# An antibody Fv against a GreA/GreB C-terminal domain protein

The starting design is an antibody Fv modelled against a transcription elongation factor GreA/GreB C-terminal domain-containing protein from Candidatus Omnitrophota. Every structure here is a prediction, and every binding outcome is inferred from those structures, with nothing measured.

Target: MCIIKKSDYRRIKELIIGYEAGSFPDRQTKKRILFLKEKLNKAKKVDDASLGLVDIVYLNSAVRFKNISTAEEKEYLFVIPKIECKELGRVSVLSNLGIALLGHKKGDTVEVKEFDGSKYSVQILKIQPTSELWIKRLEQYI

Starting design: VH: EVQLVESGGGLVQPGGSLRLSCAASGFTFSDSAMVWVRQAPGKGLEWVAFISDDGRSTYYADTMKGRFTISRDNSKNTLYLQMNSLRAEDTAVYYCTRDNLDTELLDVWGQGTLVTVSS VL: DIQMTQSPSSLSASVGDRVTITCSASSSVKPVYWYQQKPGKSPKPWIYRTSNLESGVPSRFSGSGSGTDFTLTISSLQPEDFATYYCQHLWLFRRTFGQGTKVEIK

Here is the predicted structure of the unmutated complex.
Amino acid sequence: MCIIKKSDYRRIKELIIGYEAGSFPDRQTKKRILFLKEKLNKAKKVDDASLGLVDIVYLNSAVRFKNISTAEEKEYLFVIPKIECKELGRVSVLSNLGIALLGHKKGDTVEVKEFDGSKYSVQILKIQPTSELWIKRLEQYI
Amino acid sequence: EVQLVESGGGLVQPGGSLRLSCAASGFTFSDSAMVWVRQAPGKGLEWVAFISDDGRSTYYADTMKGRFTISRDNSKNTLYLQMNSLRAEDTAVYYCTRDNLDTELLDVWGQGTLVTVSS
Amino acid sequence: DIQMTQSPSSLSASVGDRVTITCSASSSVKPVYWYQQKPGKSPKPWIYRTSNLESGVPSRFSGSGSGTDFTLTISSLQPEDFATYYCQHLWLFRRTFGQGTKVEIK
């Protein structure tokens, strides 16, 4: 079961609406958006003030995780597409990985399905907040 | 002019504690993330810690984890580094630095303050 | 996890020489950042995102590279360029420096 903050739900819906108002850039993006919409529909929406859920993956959280098969650990910040920079560790919340992890808890093992049909599993190790002002300033520069 | 001035360094015994301060002036301190970097005598640069502009997000080098605490007081334009359980290998010049959002460089550096851990 | 190894550790060169400093990462990285430090002074920001010169950096400096291998090049060395140069990797908010390359007068 996934838990999503109401503020994240609203903001991610705004991103989806923006994509749907224009042409999707490719079929893979369309598939990701459809999967994300299903996930948002099924998720439990909680008030942001319900602070007992600091250990869930949310928009603008830094998430450390481990690939179960390879034992490789990585840490990504999950952001809106506009400020994605994979080389610096910022990954779109609309990526396959971002969509898979969104709303999951620290300690969860999550399956990620790629478009080629391959699958892998990751375990969420740590979740940290990021400055909202810092994110806003990045969005304004790009 | 933009300035960062470190203070609080000195001689301390192994196992001791020390608190470094960094006074910021010439820019809006509360808008900038800040970083501590250290340099052992005759050695290279080593990242120590990061703190976000609002102080809510902190990151530490693995070797300092649990012993060092980065903090800030935006009302006083001051960055801090609390160092506990000090070891000989912590002997270094400690630099206060500013993170530049546009370039990702550490664009402003203080003069550094020397910490010597010796019996 | 990422280690940054600079080569050479030091070099001696004459004014006017072309100097190349190499930075190698233990795994694929991009971009890389560079700092200049003179003896007894704090480091200065120098090159960002592999190839962009910080304001005030002379045009004789350039940066390039991709994957695991990056370079800083000085096309015609000047007296004020004798310093130690550090490369740096950035991942989110974590920074990893190379060990430095000292450029000395021959």

Binder residues carry H: (heavy chain) or L: (light chain), and target residues have no prefix. Numbering is sequential along each chain.

The heavy chain meets a target helix bearing L133, W134, R137, L138 and Y141, while its CDR-H2 loop follows the preceding stretch, Q128 to S131. The light chain covers the strand from E75 to L77 and the neighbouring E87, L88 and G89.

## The helix end and the surface around L88

What does H:D102E, in CDR-H3, do to the starting design?

It is expected to enhance affinity, and it carries forward in the running best. Both aspartate and glutamate rest against Y141. The extra methylene may let the same charge sit more comfortably beside the ring, though the contacts show no clear difference.

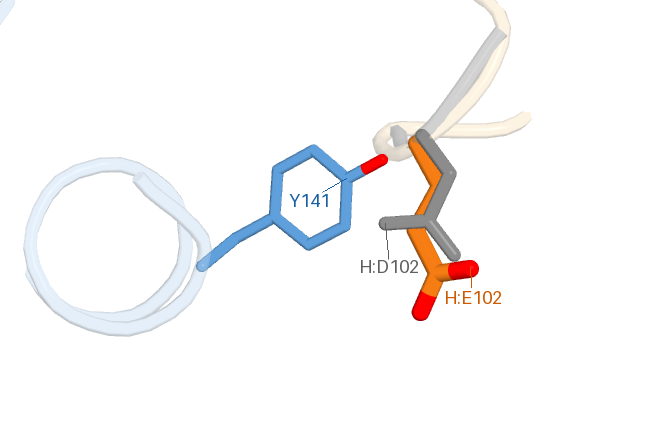
H:D102E is shown beside Y141, with the old side chain gray, the new one orange and the target blue. Here and below, any dashes link polar atoms that lie close in one sampled model; the text counts only contacts that most of the models share.

How does H:S57G fare together with L:L90F?

The pair scores far below the running best. H:S57 hydrogen-bonds to the P129 backbone and lies against T130, whereas glycine only grazes P129. L:F90 meets L88 just as leucine does. Losing the serine hydroxyl is a plausible cost, but this step does not separate the edits.

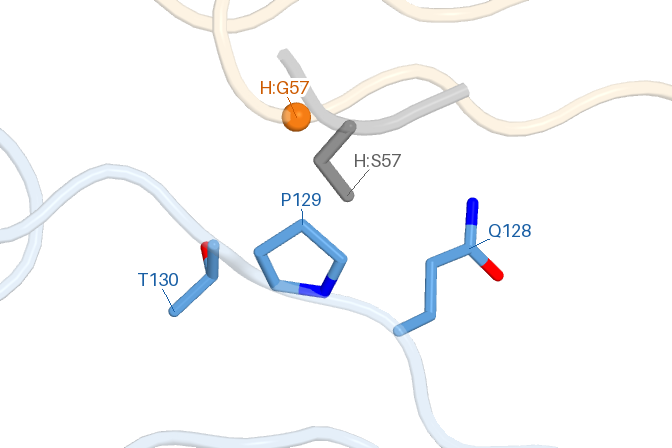
H:S57G is shown with Q128, P129 and T130.

What happens with L:W91R alone, in CDR-L3?

It is expected to reduce affinity and is not kept. Arginine preserves tryptophan's hydrogen bond to the E75 backbone and its contact with L88 and G89, but gives up Y76 and E87. A slender side chain probably covers this surface less well than a broad ring. Across the interface, the H:D31 salt bridge to R137 also disappears, as does the packing of H:L101 against L138 and H:E102 against Y141.

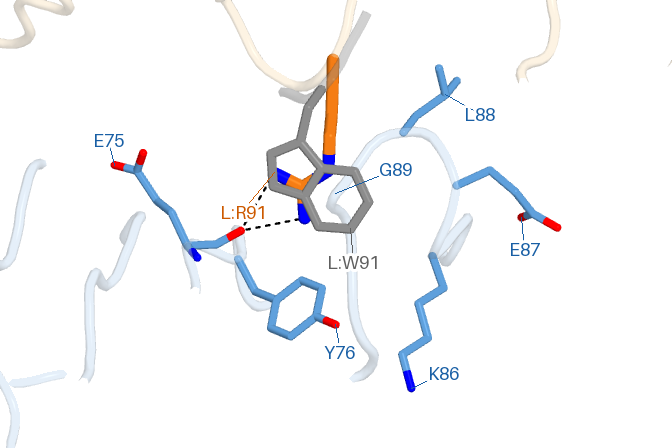
L:W91R is shown among E75, Y76 and K86 to G89.

## The S131 loop and the adjoining helix

How do H:D54S and H:R56Y, both in CDR-H2, compare with the running best?

Together they score below it. H:S54 hydrogen-bonds to S131, which aspartate simply leans on, and H:Y56 settles against P129, which arginine scarcely reaches. These look like gains, so the contacts do not explain the result.

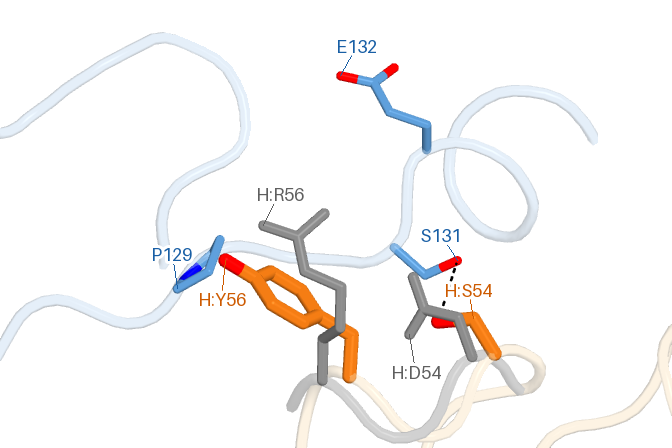
H:D54S and H:R56Y are shown near P129, S131 and E132.

What follows from combining H:D53S, H:Y59G and H:L101F?

This step is expected to hurt binding greatly, and the complex cannot be modelled with confidence. Beforehand, H:D53 hydrogen-bonds to S131, H:Y59 lies against Q128, and H:L101 nestles among W134, R137 and L138. Trimming the CDR-H2 side chains while adding a rigid ring at the helix could disturb both patches.

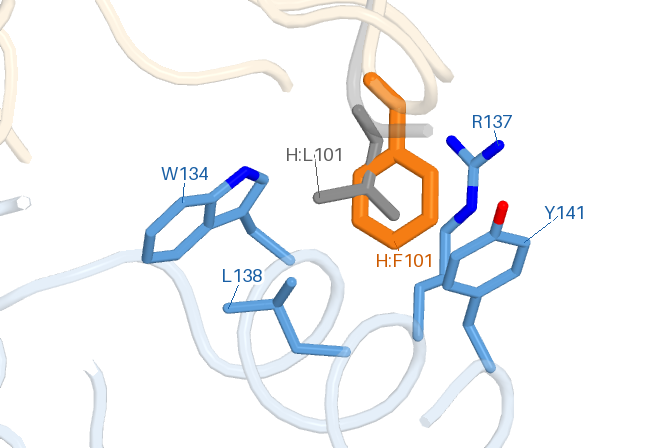
H:L101F is shown with W134, R137, L138 and Y141.

Where do H:D31P, H:L101M and L:L92Y leave the design?

They leave it scoring far below the running best. Proline retains the backbone hydrogen bond to R137 but loses aspartate's salt bridge and packing there. H:M101 keeps leucine's partners and adds Y141. L:Y92 exchanges Y76 for A62 and hydrogen-bonds to E75, while H:S57 gains bonds to the T130 and S131 backbone. The lost charge pair or proline's rigidity may outweigh these additions, but no edit is isolated.

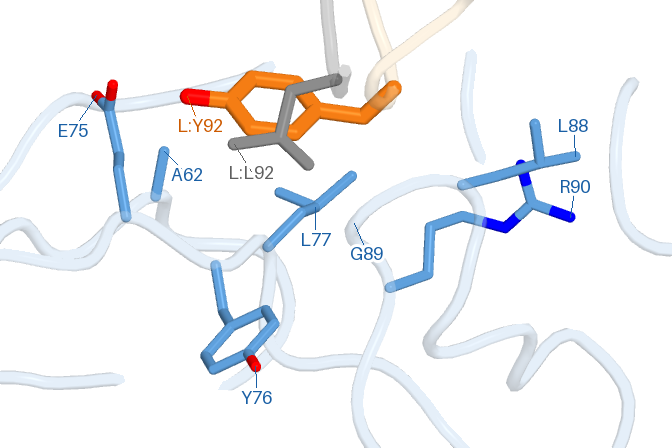
L:L92Y is shown with A62, E75 to L77 and L88 to R90.

What is the effect of H:D54G with L:L90F?

The pair is expected to reduce affinity sharply. H:D54 and L:L90 sit against S131 and L88 respectively, and neither replacement holds a lasting contact. H:S52 now meets S131, but the backbone hydrogen bond between L:L92 and L88 is lost, suggesting that CDR-L3 shifts.

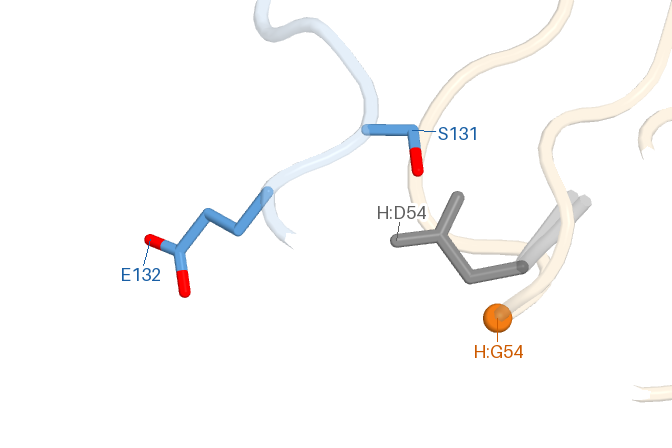
H:D54G is shown beside S131 and E132.

## Charged side chains around the interface

How does the design respond to H:S57E, H:E104G and L:R94Y?

It scores far below the running best and has no reliable placement on the target. The edits remove the hydroxyl that bonds to the P129 backbone, the glutamate lying against L88, and the arginine paired with E75. Any of these losses could matter, and H:E57 cannot ordinarily donate a side-chain hydrogen bond as serine can.

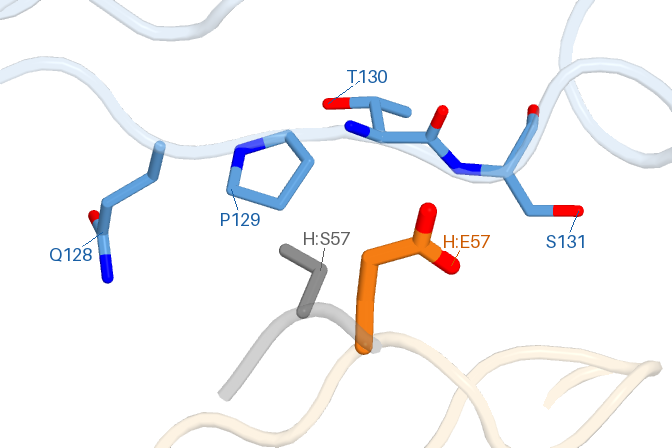
H:S57E is shown along Q128 to S131.

What about H:D54E paired with L:Y33H?

This step is expected to hurt binding severely, leaving the bound arrangement uncertain. In the running best, H:D54 rests on S131 and L:Y33 only brushes L88. A longer acid may fit poorly, or the tyrosine may support nearby binder loops, but these modest contacts do not account for so large a drop.

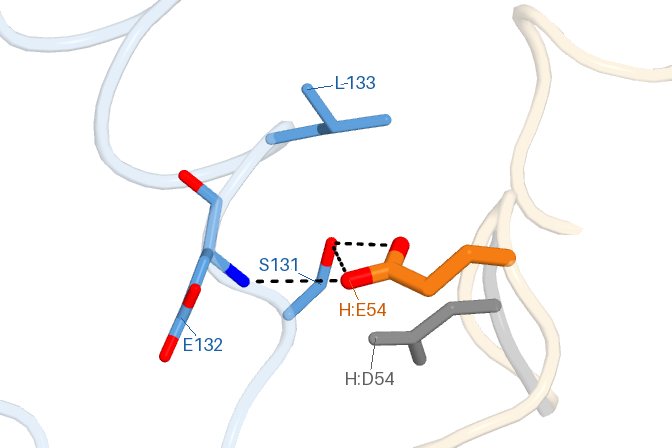
H:D54E is shown with S131, E132 and L133.

What happens when H:Y59R accompanies L:W91R?

The pair scores above the running best, and both edits carry forward. H:R59 trades tyrosine's contact with Q128 for packing and a salt bridge with E75. L:R91 shows the same losses as it does alone, including those at the helix. Since H:Y59R is the only difference from that earlier step, it earns the credit here, probably by pairing with the target's negative charge.

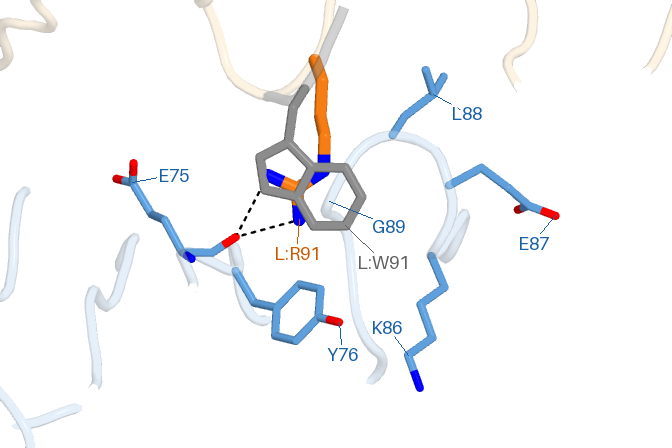
L:W91R is shown with E75, Y76 and K86 to G89.

## CDR-H2 and the CDR3 loops

How do H:D53G, L:L90I and L:L92F fare on this background?

They are expected to reduce affinity greatly, and no dependable complex emerges. Glycine removes the side chain that hydrogen-bonds to S131. L:L90 only skims L88 at this stage, but L:L92 fits against E75, Y76, L77 and G89, where a larger ring might crowd the strand. Each edit's share is unknown.

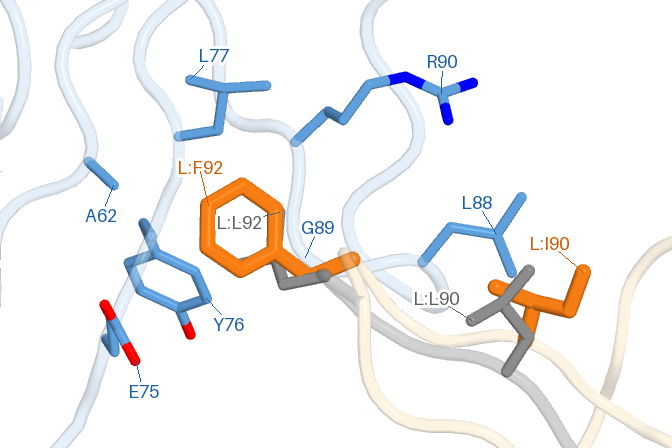
L:L92F and L:L90I are shown with A62, E75 to L77 and L88 to R90.

What comes of the reversal H:R59Y together with H:E104L?

The result scores far below the running best, with no trustworthy binding geometry. The reversal removes the H:R59 salt bridge to E75 while L:R91 remains, restoring a combination that already scores poorly. H:E104 has only a glancing contact with W134, so any further cost from leucine may reflect loop shape or charge.

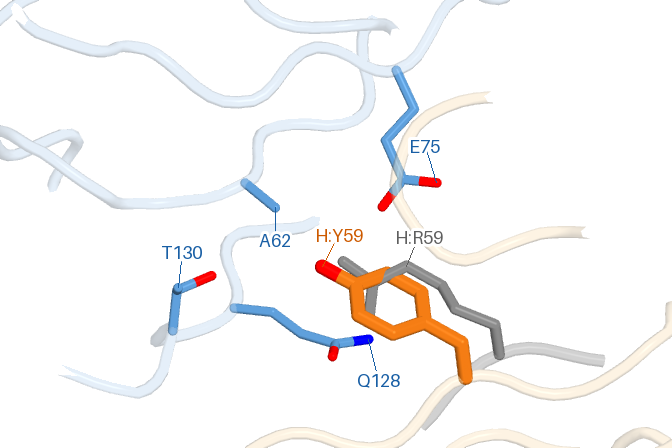
H:R59Y is shown with A62, E75, Q128 and T130.

And how does H:R59Y fare with H:S52M and L:L90Y?

This combination is expected to enhance affinity and becomes the running best. H:S52 has no stable target contact, whereas methionine reaches S131 and W134. L:Y90 lies against L88, which leucine only skims. H:Y59 gives up the E75 salt bridge and makes just faint contacts.

Elsewhere, H:D31 gains a backbone hydrogen bond to R137, H:D54 meets S131 and H:S57 meets Q128, while H:R56 and L:L92 ease off P129 and G89 respectively. Fuller nonpolar packing at W134 and L88 plausibly outweighs the lost charge pair, though neither new residue can be credited alone.

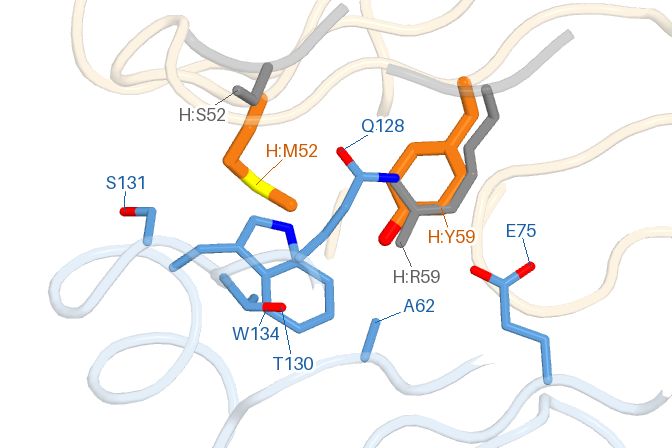
H:R59Y and H:S52M are shown with A62, E75, Q128, T130, S131 and W134.

What do H:S30F, H:D53Q and H:Y59V do together?

They score below the running best. H:F30 stays as marginal to L133 as serine, and H:V59 only brushes Q128. H:Q53 exchanges the S131 hydrogen bond for packing against L133 and W134. Among other shifts, H:D31 swaps its backbone bond to R137 for a salt bridge, and H:S57 leaves Q128. The S131 bond may be worth more than the added packing.

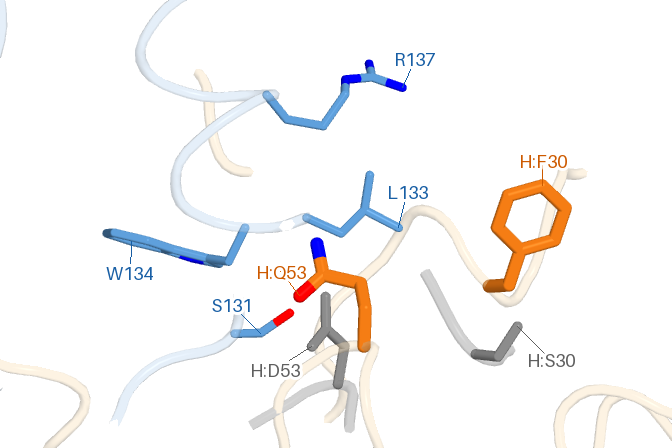
H:D53Q and H:S30F are shown with S131, L133, W134 and R137.

How does H:L101G perform alongside L:R91S?

The pair is expected to hurt binding and is not kept. H:G101 hardly reaches the helix that leucine fits against at W134, R137 and L138. L:S91 loses the E75 backbone bond and Y76, and only grazes E87 to G89. Both replacements seem too small, and new contacts from H:D31 to L133 and H:Y59 to E75 do not compensate.

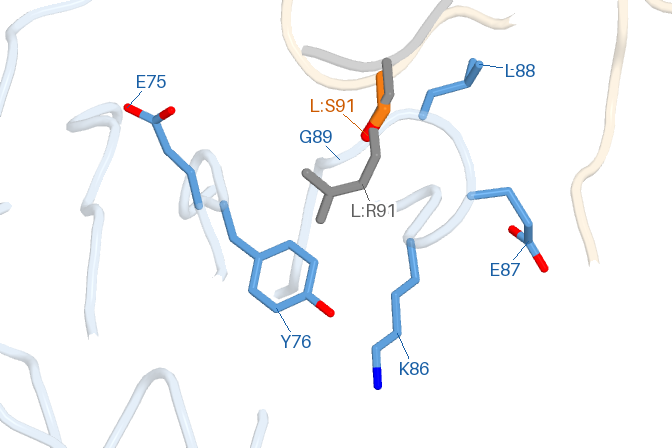
L:R91S is shown among E75, Y76 and K86 to G89.

## The whole interface

The overall best design carries H:S52M, H:D102E, L:L90Y and L:W91R, with H:Y59 restored. It scores far above the start, and its interface is predicted with confidence.

Final design: VH: EVQLVESGGGLVQPGGSLRLSCAASGFTFSDSAMVWVRQAPGKGLEWVAFIMDDGRSTYYADTMKGRFTISRDNSKNTLYLQMNSLRAEDTAVYYCTRDNLETELLDVWGQGTLVTVSS VL: DIQMTQSPSSLSASVGDRVTITCSASSSVKPVYWYQQKPGKSPKPWIYRTSNLESGVPSRFSGSGSGTDFTLTISSLQPEDFATYYCQHYRLFRRTFGQGTKVEIK

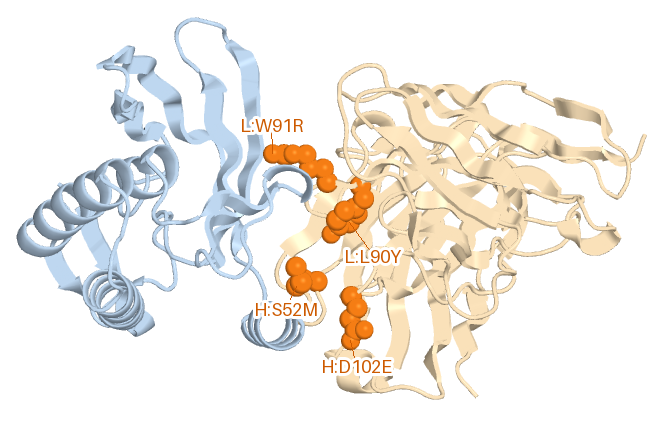
The final complex is shown with the target pale blue, the binder pale orange and the side chains that differ from the start as orange spheres.

At the target helix, the predictions favor nonpolar side chains around W134, supplied by H:M52, H:L101 and L:F93, and glutamate over aspartate at H:102 beside Y141. The H:D31 backbone holds R137. Along Q128 to S131 they favor short polar groups: H:D53 and H:D54 at S131 and the H:S57 hydroxyl at the P129 backbone, supported by the H:T58 backbone at Q128.

Around L88 and the E75 strand, the favored arrangement has L:Y90 for packing, L:L92 for packing and a backbone bond, and a large hydrogen-bond donor at L:91. Arginine there appears in improved designs only alongside other edits. E75 suits a positive partner such as L:R94, although that residue also sits near the like charge of R64.

The predictions disfavor combinations that put glycine at contact positions, replace the CDR-H2 aspartates or enlarge L:L92 to a ring. Nor does any ring suffice at L:90, since both steps with phenylalanine score far lower. These cautions come from grouped edits, so they apply more firmly to the combinations than to any one residue.